# Side-chain requirements of an antibody interface with mouse CD33

The surface covered by this antibody Fv lay on the Ig-like V-type domain of mouse myeloid cell surface antigen CD33. It comprised strands bearing aromatic and aliphatic side chains, bordered by loops and a short helix that supplied polar and charged groups. All structures and outcomes described here were computational predictions, and none was tested experimentally.

Target sequence: QDLEFQLVAPESVTVEEGLCVHVPCSVFYPSIKLTLGPVTGSWLRKGVSLHEDSPVATSDPRQLVQKATQGRFQLLGDPQKHDCSLFIRDAQKNDTGMYFFRVV

Starting design: VH: QLQLQESGPGLVKPSETLTLTCTVSGGSISSDFYYWVWIRQPPGKGLEWIGHIDGGGFTYYNPSLKSRVTVSVDTSKNQFSLKLNSVAATDTALYYCARADIFSRDSFGMIWGQGTLVTVSS VL: QSALTQPASVSGSPGQSITISCTGTSSDIRKGKFLSWYQQHPGKAPELMIYKASKRPSGVSDRFSGSKSGNTASLTISGLQAEDEADYYCSSIALDHHWVFGGGTKLTVL

Backbone model:
């Protein structure tokens, strides 16, 4: 059976440089996914540059995050509780871009 | 065929607790695909989502009712229930239970019970 | 929180086409896949007419169609018949996993 996840989050957020922003996010998937193994999730930046394959935030403790966002981007939500909320500290102009969430 | 049937009191006194039960037949409530939903409709008014519970036991409630509402499942009876505390006249409504599918590529939406009228009378 | 806005009423004559609108946020309409339409006759439970904005469940007449443009979804009923007289609700799922219903539209067939 095809398993599909869906996401609800603001289309855009705006934050002043140096400040923090909370990005609320809900993720939807059938509960059977929880019985198939741990559910993890990652926020990634949609980039045009090469080698942008590391997440900016993740719930997988084995996965390394991008150095530029390390310590500033935090996945506050627990994907196993259907929460993908992201917190960004000390926002920088270079953070401007498109982001997406991936569930595993 | 899947059927949902609401049961419970038709009359509840103000300040008391309303408890409703939805009995599911023709399908299993322990399915991991569905949400089990409570919706109400005051006389002459629109539909209001109350809350739901999923197959993993996670509950979600309308913020306007969250402090008073509990939704639960009894898998042994193939039932799910609504408990609404401290009722007032404004809780008078037709109460529906429903099964929701939001995950299938080929099917989607709610299958509704027939509804049960609850009157809160002083 | 999300709100879905519908006109309070619409009317049409038998054989005509009518359209009922539902306006919400981008996640409810443009980006979301949860947009549904329900028909409710007096004294009856709501019945699913359209899901995922434009798909019809088995058994629903092809006179009913759904579409979306921008932040507005539309339910169109062609070949209007007396039995189409009912209340119609749009619905979606919002942040924090809660269901949202539009206020409902009463369709009168003249």
């Amino acid at each position: 059976q095809d398993l599909e996840f869906q996401l609800v989050a603001p289309e855009s957020v705006t934050v002043e440089e140096g400040l923090c922003v909370h990005v609320p996010c809900s993720v939807f998937y059938p509960s059977i996914k929880l019985t198939l193994g741990p559910v993890t999730g990652s926020w990634l930046r949609k980039g045009v540059s090469l080698h942008e394959d590391s997440p900016v935030a993740t719930s997988d403790p084995r996965q390394l995050v991008q150095k530029a966002t390390q310590g500033r981007f935090q996945l506050l939500g627990d994907p196993q509780k259907h929460d993908c909320s992201l917190f960004i500290r000390d926002a920088q102009k270079n953070d401007t871009g498109m982001y997406f969430f991936r569930v595993v | 065929q899947l059927q949902l049937q609401e049961s419970g009191p038709g009359l509840v006194k103000p300040s008391e607790t309303l408890t409703l039960t939805c009995t599911v037949s023709g399908g299993s409530i322990s399915s991991d695909f569905y949400y089990w939903v409570w919706i109400r409709q005051p006389p002459g008014k629109g539909l209001e989502w109350i809350g739901h519970i999923d197959g993993g036991g996670f509950t979600y409630y309308n913020p306007s009712l969250k402090s008073r509402v509990t939704v639960s499942v009894d898998t042994s009876k193939n039932q799910f229930s609504l408990k609404l505390n401290s009722v007032a006249a404004t809780d008078t409504a037709l109460y529906y239970c429903a099964r929701a599918d939001i995950f299938s590529r080929d099917s989607f939406g709610m299958i509704w019970g027939q509804g049960t009228l609850v009157t809160v009378s002083s | 929180q999300s709100a879905l806005t519908q006109p309070a009423s619409v009317s049409g004559s038998p054989g005509q086409s009518i359209t009922i609108s539902c306006t919400g946020t981008s996640s409810d309409i443009r980006k979301g896949k949860f947009l549904s339409w329900y028909q409710q006759h007096p004294g009856k439970a709501p019945e699913l007419m359209i899901y995922k904005a434009s798909k019809r469940p088995s058994g629903v007449s092809d006179r009913f169609s759904g579409s979306k443009s921008g932040n507005t979804a539309s339910l169109t009923i062609s070949g209007l018949q007396a039995e189409d007289e009912a209340d119609y609700y749009c619905s979606s799922i919002a942040l924090d996993h809660h269901w949202v219903f539009g206020g409902g539209t009463k369709l009168t067939v003249l």

Residues are numbered sequentially along each chain, not by an antibody scheme. Binder residues carry the prefix VH or VL, and unprefixed residues belong to the target.

In the starting model, target F28 was surrounded by VH I102, VH F103, VL F34, VL I93 and VL H97. CDR-H1 and CDR-H2 met S31 on one flank, while CDR-L1 reached E11 on the other. Each candidate was made from the current lead, initially the starting design.

## The E11 flank and the F28 patch

The first candidate carried VL K31R, replacing a CDR-L1 lysine that only grazed E11. Given this substitution, the binder was predicted to bind worse, and the lysine was kept. No reliable binding geometry emerged, so contacts could not explain the cost of an exchange that preserved the charge.

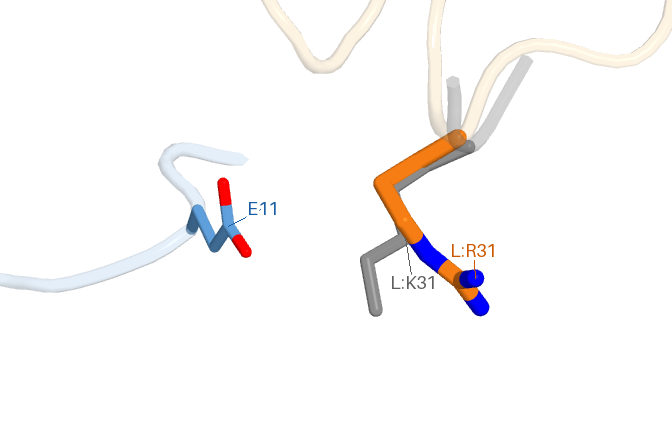
VL K31R laid onto the earlier pose, with the old side chain in gray, the new one in orange and target E11 in blue. Each close-up shows one of several predicted models, with close polar atoms joined by dashes; the text counts only contacts that most of the models share.

VH F103M replaced the CDR-H3 phenylalanine that rested against F28, Y29 and P30. What it did was sharply reduce predicted binding, and it was discarded. The complex could not be modelled with confidence. A flexible methionine was probably a poor substitute for a flat ring against this aromatic and proline surface.

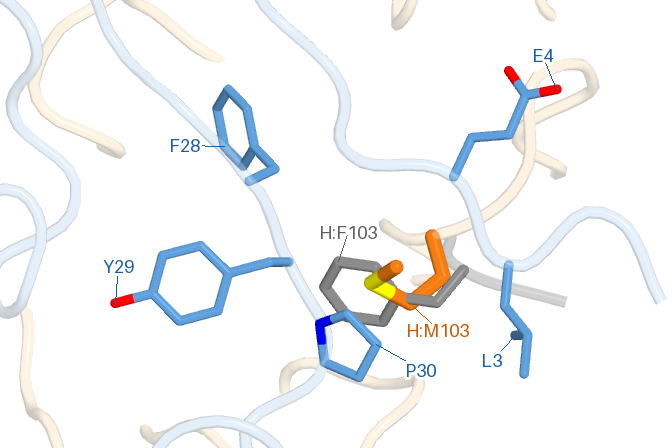
VH F103M with target F28, Y29 and P30.

The next candidate combined VH D54Y, VL D96N and VL H97M. VH D54 had marginal contact with S31 and H82, VL D96 hydrogen-bonded through its backbone to S26, and VL H97 lay against F28 and H82, bonding to the latter's backbone. The set was flagged as probably much looser than the current lead and dropped. Its placement was uncertain. Methionine could not reproduce the histidine's hydrogen bond, although that loss was not isolated.

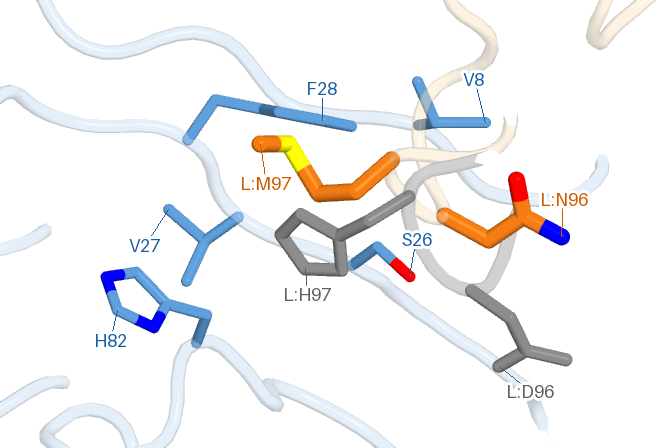
VL H97M and VL D96N laid onto the earlier pose, with target S26, F28 and H82.

VH F33Y, VH F103Y and VL I93L altered residues that touched, respectively, L3 and P30, the stretch from F28 to P30, and F28. In silico, they lowered affinity greatly and were not retained. No dependable pose was found. Added hydroxyls or shifted branching may have disturbed a close hydrophobic fit.

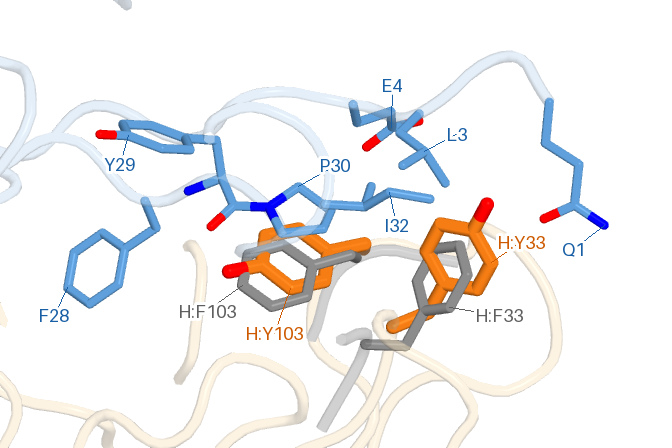
VH F103Y and VH F33Y with target L3, F28, Y29, P30 and I32.

VH D54S, VH Y60W and VL I93R changed an aspartate bordering S31 and H82, a tyrosine hydrogen-bonded to H82, and the isoleucine against F28. With these substitutions the binder was expected to bind far worse, so the starting design stood. Its position on the target was unresolved, with a charge beside F28 and loss of the tyrosine hydroxyl both plausible liabilities.

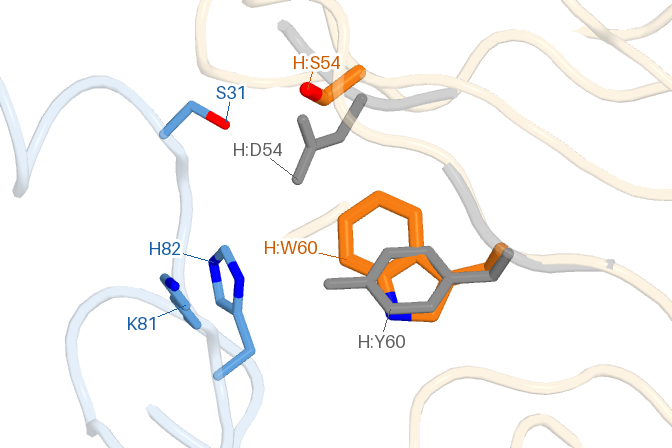
VH Y60W and VH D54S laid onto the earlier pose, with target S31, K81 and H82.

## The S31 loop and the segment from Q6 to E11

VH G56D was paired with VL K31F. The CDR-H2 glycine had offered S31 a backbone hydrogen bond, and the lysine had scarcely reached E11. Their joint effect was to boost predicted binding, and this candidate became the current lead. VH D56 touched and hydrogen-bonded to S31, while VL F31 covered V8, A9 and P10. Either the polar contact or the added nonpolar burial might have outweighed the loss of VH F58 contacts with K81 and H82.

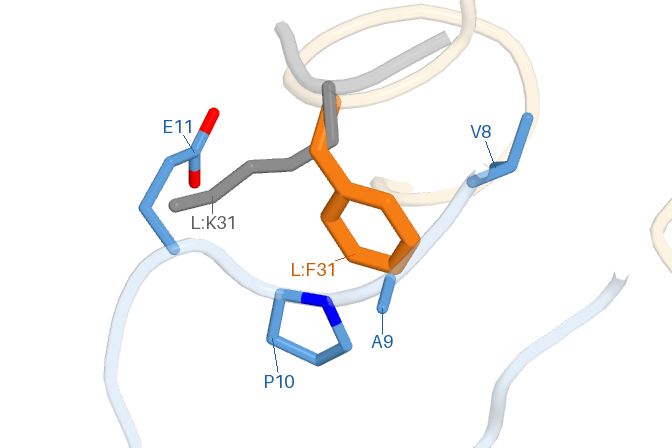
VL K31F with target V8, A9, P10 and E11, the old binder laid onto the new pose.

VH F33Y, VL K33N and VL A94G followed. In the current lead, VH F33 contacted Q1, L3 and P30, VL K33 touched V8 and bonded to the L7 backbone, and VL A94 brushed F28. The combination was flagged as probably tighter, and all three were carried forward. VH Y33 now met P30 and I32, whereas VL N33 and VL G94 made only glancing contacts. Elsewhere, VH D56 reached L34 and VL F31 gained a backbone hydrogen bond with A9. Closer engagement of the helix may have helped, but no single substitution could be credited.

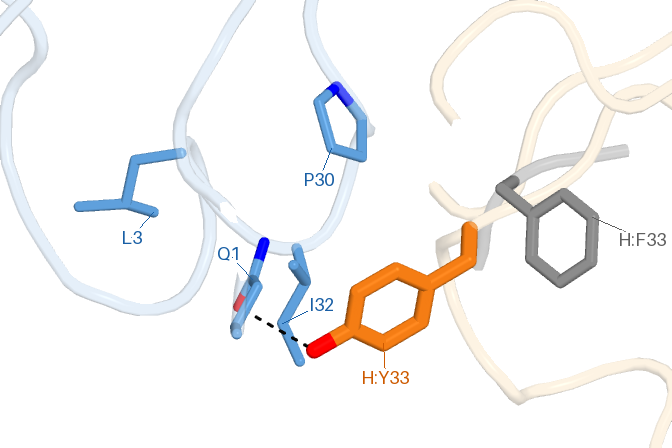
VH F33Y with target Q1, L3, P30 and I32.

VH D54Q and VL L95N replaced an aspartate at the fringe of S31 and a CDR-L3 leucine that sat against V8, P24 and C25, its backbone bonded to S26. Computed affinity fell steeply, and the pair was rejected. The model settled on no convincing arrangement, possibly because a polar amide suited the leucine's nonpolar niche poorly.

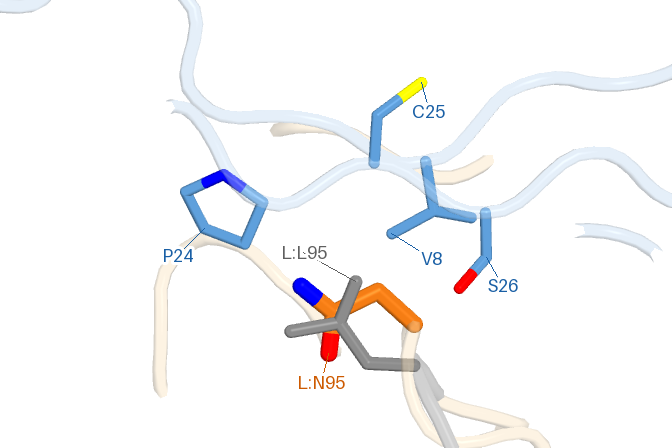
VL L95N with target V8, P24, C25 and S26.

VL F31N and VL H97K removed the ring covering V8 to P10 and the histidine against F28 and H82. Given both, the binder was predicted to bind far worse, and neither was kept. VL N31 merely skimmed the stretch from L7 to E11, while VL K97 retained the histidine's neighbours and hydrogen-bonded to H82. New polar contacts, including a salt bridge from VH D32 to target K33, apparently did not compensate for the lost rings.

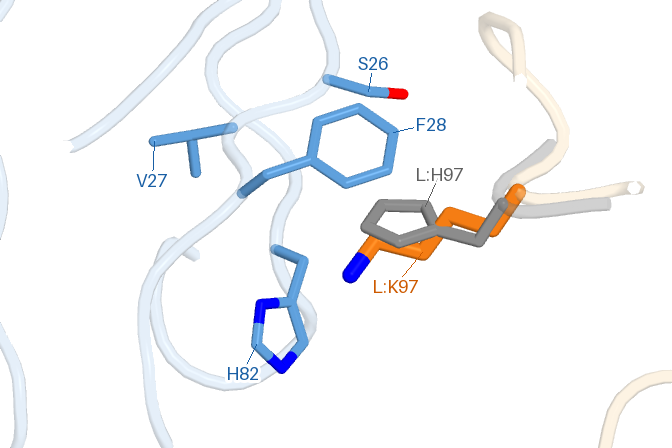
VL H97K with target S26, V27, F28 and H82.

VL F31E, VL K52L and VL I93Y changed the same phenylalanine, a CDR-L2 lysine just within reach of Q6, and the isoleucine on F28. What they did was severely weaken modelled binding, leaving the current lead in place. No trustworthy geometry resulted. Repulsion between the glutamate and E11, or crowding of F28 by the tyrosine, could have contributed.

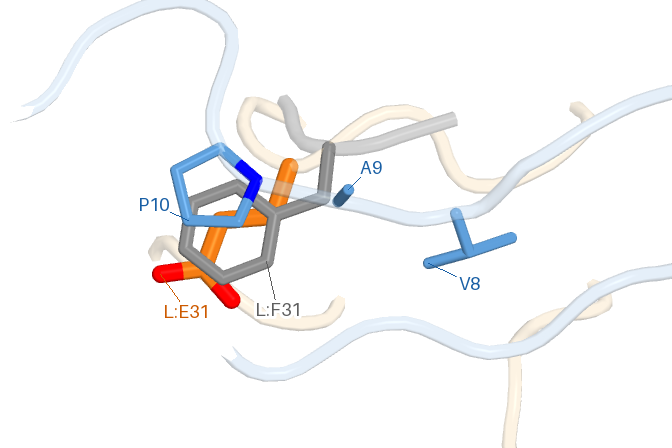
VL F31E laid onto the earlier pose, with target V8, A9 and P10.

VL F31N was then combined with VL H97N, again altering the contacts with V8 to P10 and with F28 and H82. This candidate was flagged as probably far looser and set aside. VL N31 bonded to the A9 backbone and touched E11, while VL N97 kept F28 but lost H82. The small amides presumably buried less surface than the rings had.

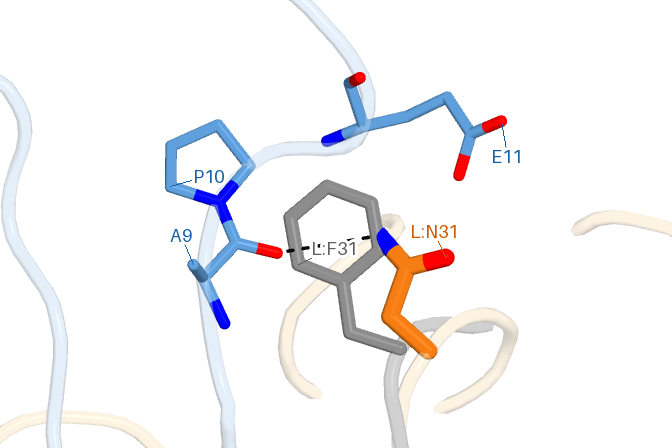
VL F31N with target A9, P10 and E11, the old binder laid onto the new pose.

VL F31R alone replaced the phenylalanine, which covered V8 to P10 and shared a backbone hydrogen bond with A9. In silico, it raised affinity, and the candidate became the current lead. VL R31 lay along E11 and formed a salt bridge with it. On the other flank, VH D32 exchanged its S31 backbone bond for a salt bridge with target K33 and, like VH Y33, reached L34. Charge pairing offered a likely explanation, but only in context: arginine here had fared worse than lysine in the starting design, so its value may have depended on the intervening substitutions.

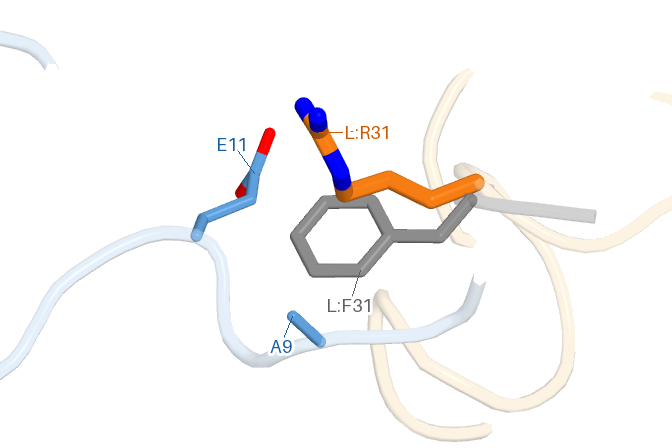
VL F31R with target A9 and E11, the old binder laid onto the new pose.

## The surface from F28 to the helix, and H82

VH G55I, VH F103G and VL R30Q replaced a glycine loosely adjoining P30, S31 and K33, the ring on F28 to P30, and an arginine paired with E11. So modified, the binder was expected to bind far worse, and the candidate was abandoned. It could not be placed reliably, plausibly because central packing and a salt bridge were removed together.

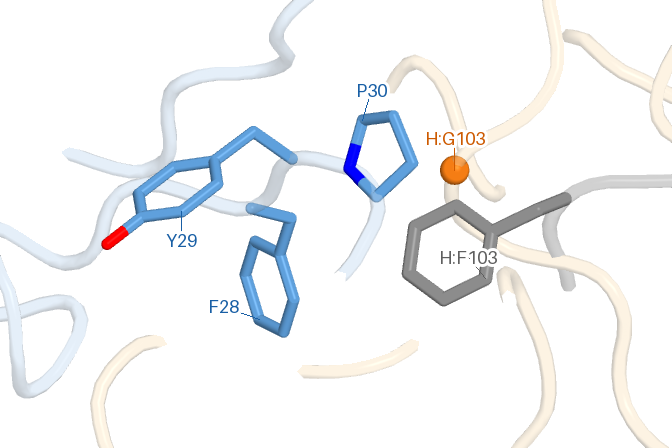
VH F103G with target F28, Y29 and P30.

VH Y35L and VH F103V exchanged a tyrosine that lightly touched F28 and the phenylalanine spanning F28 to P30. Their effect was a large drop in predicted binding, and neither was adopted. VH L35 had no persistent target contact, while VH V103 reached the same residues as before, probably covering them less fully. The salt bridge from VH D32 to target K33 also disappeared.

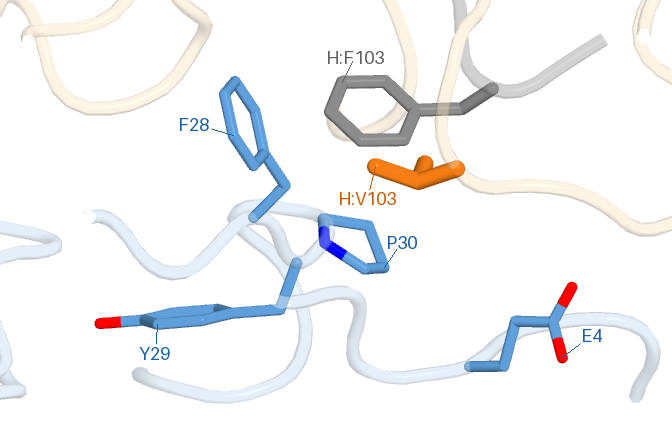
VH F103V with target E4, F28, Y29 and P30.

Another candidate carried VH D56W, VH I102Y and VH F103L. The aspartate had hydrogen-bonded to S31, H82 and the I32 backbone, and both CDR-H3 residues had pressed against F28. It was flagged as probably looser than the current lead and was not kept. The binder adopted a different pose, with VH W56 on L76, the VH Y102 backbone bonded to S26, and VH L103 against H82 and D83. This suggested that the original arrangement could not accommodate the set.

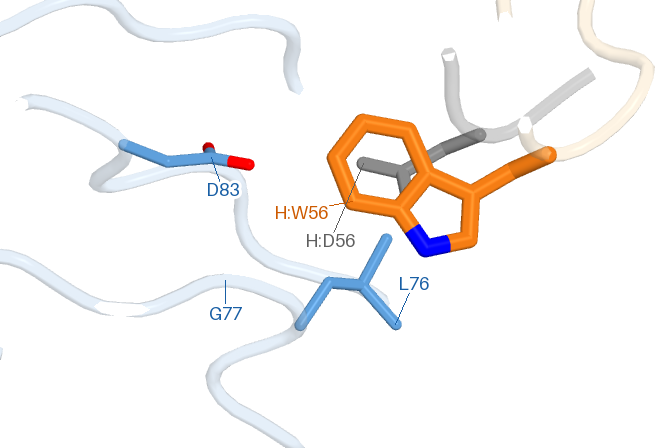
VH D56W with target L76, G77 and D83, the old binder laid onto the new pose.

VH D56Y and VL H97L changed that same aspartate and the histidine, which now touched S26, F28 and H82 and bonded to the H82 backbone. In silico, affinity was much lower, and the current lead remained. No well-defined complex emerged, perhaps because both substitutions disturbed hydrogen bonding around H82.

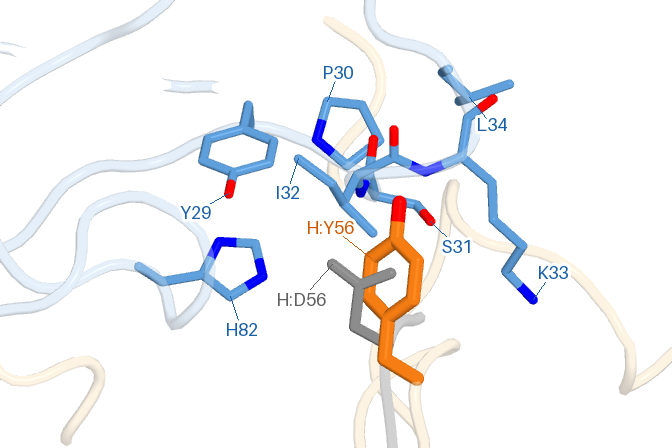
VH D56Y laid onto the earlier pose, with target S31, I32 and H82.

VH D56G restored the original glycine in place of the aspartate bonded to S31, I32 and H82. Given this reversion, the binder was predicted to bind worse, so the aspartate stayed. VH G56 made only a backbone hydrogen bond to S31, and VH D32 lost its salt bridge with target K33. This isolated change indicated that the aspartate contributed in its own right, probably by securing CDR-H2 beside the helix.

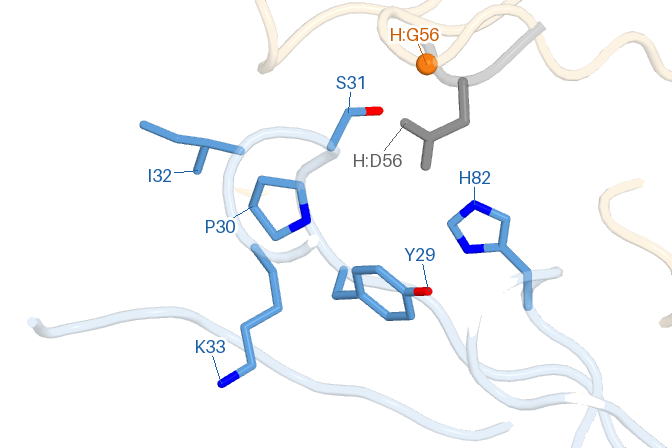
VH D56G with target S31, I32, K33 and H82.

VH D32T, VH Y35V and VH F103Y altered the aspartate that touched S31 and L34 and paired with target K33, the tyrosine bordering F28, and the ring on F28 to P30. What they did was greatly reduce predicted binding, and they were discarded. VH T32 touched I32 and bonded backbone to backbone with S31, VH V35 made no lasting contact, and VH Y103 kept the phenylalanine's partners. Loss of the salt bridge, and of the VH D56 bonds to S31 and I32, may have accounted for part of the decline.

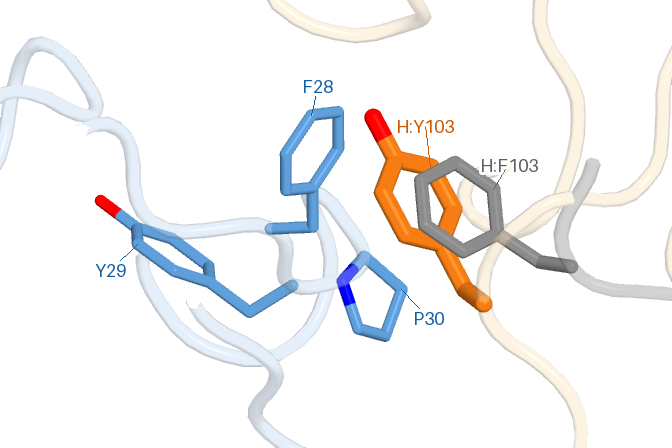
VH F103Y with target F28, Y29 and P30.

## The interface as a whole

The best design overall was the candidate produced by VL F31R. It differed from the start by VH F33Y, VH G56D, VL K31R, VL K33N and VL A94G, and was predicted to bind far better, through a confidently modelled interface.

Final design: VH: QLQLQESGPGLVKPSETLTLTCTVSGGSISSDYYYWVWIRQPPGKGLEWIGHIDGDGFTYYNPSLKSRVTVSVDTSKNQFSLKLNSVAATDTALYYCARADIFSRDSFGMIWGQGTLVTVSS VL: QSALTQPASVSGSPGQSITISCTGTSSDIRRGNFLSWYQQHPGKAPELMIYKASKRPSGVSDRFSGSKSGNTASLTISGLQAEDEADYYCSSIGLDHHWVFGGGTKLTVL

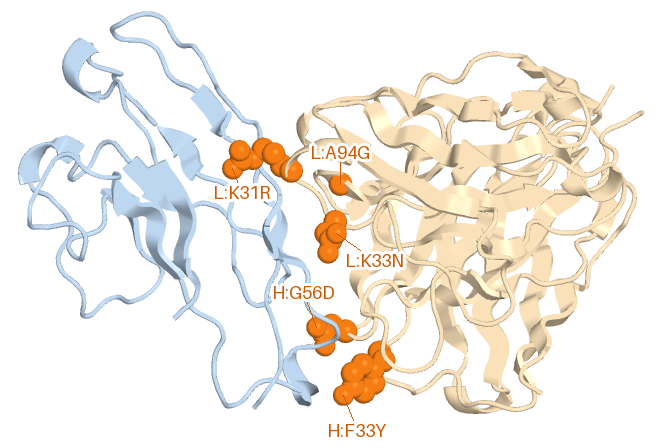
The final complex, with the target in pale blue, the binder in pale orange and side chains that differ from the start as orange spheres.

The predictions favored a hydrophobic centre, with VH F103 across F28, Y29 and P30, supported at F28 by VH I102, VL F34 and VL I93. They also favored keeping VL L95 against V8 and P24, and VL H97 between F28 and H82. Every candidate that replaced VH F103, VL I93, VL L95 or VL H97 fared worse, although only VH F103 was changed alone.

At the margins, the predictions favored complementary polar groups: aspartate at VH 56 for S31, I32 and H82, aspartate at VH 32 facing target K33, and arginines at VL 30 and VL 31 facing E11. VL R31 helped only in a design that already carried VH D56 and the jointly introduced VH Y33, VL N33 and VL G94. The models disfavored smaller or more flexible residues at VH 103 and, on the weaker evidence of combined substitutions, bulky aromatics at VH 56, large or charged residues at VL 93, a polar amide at VL 95 and an acid at VL 31.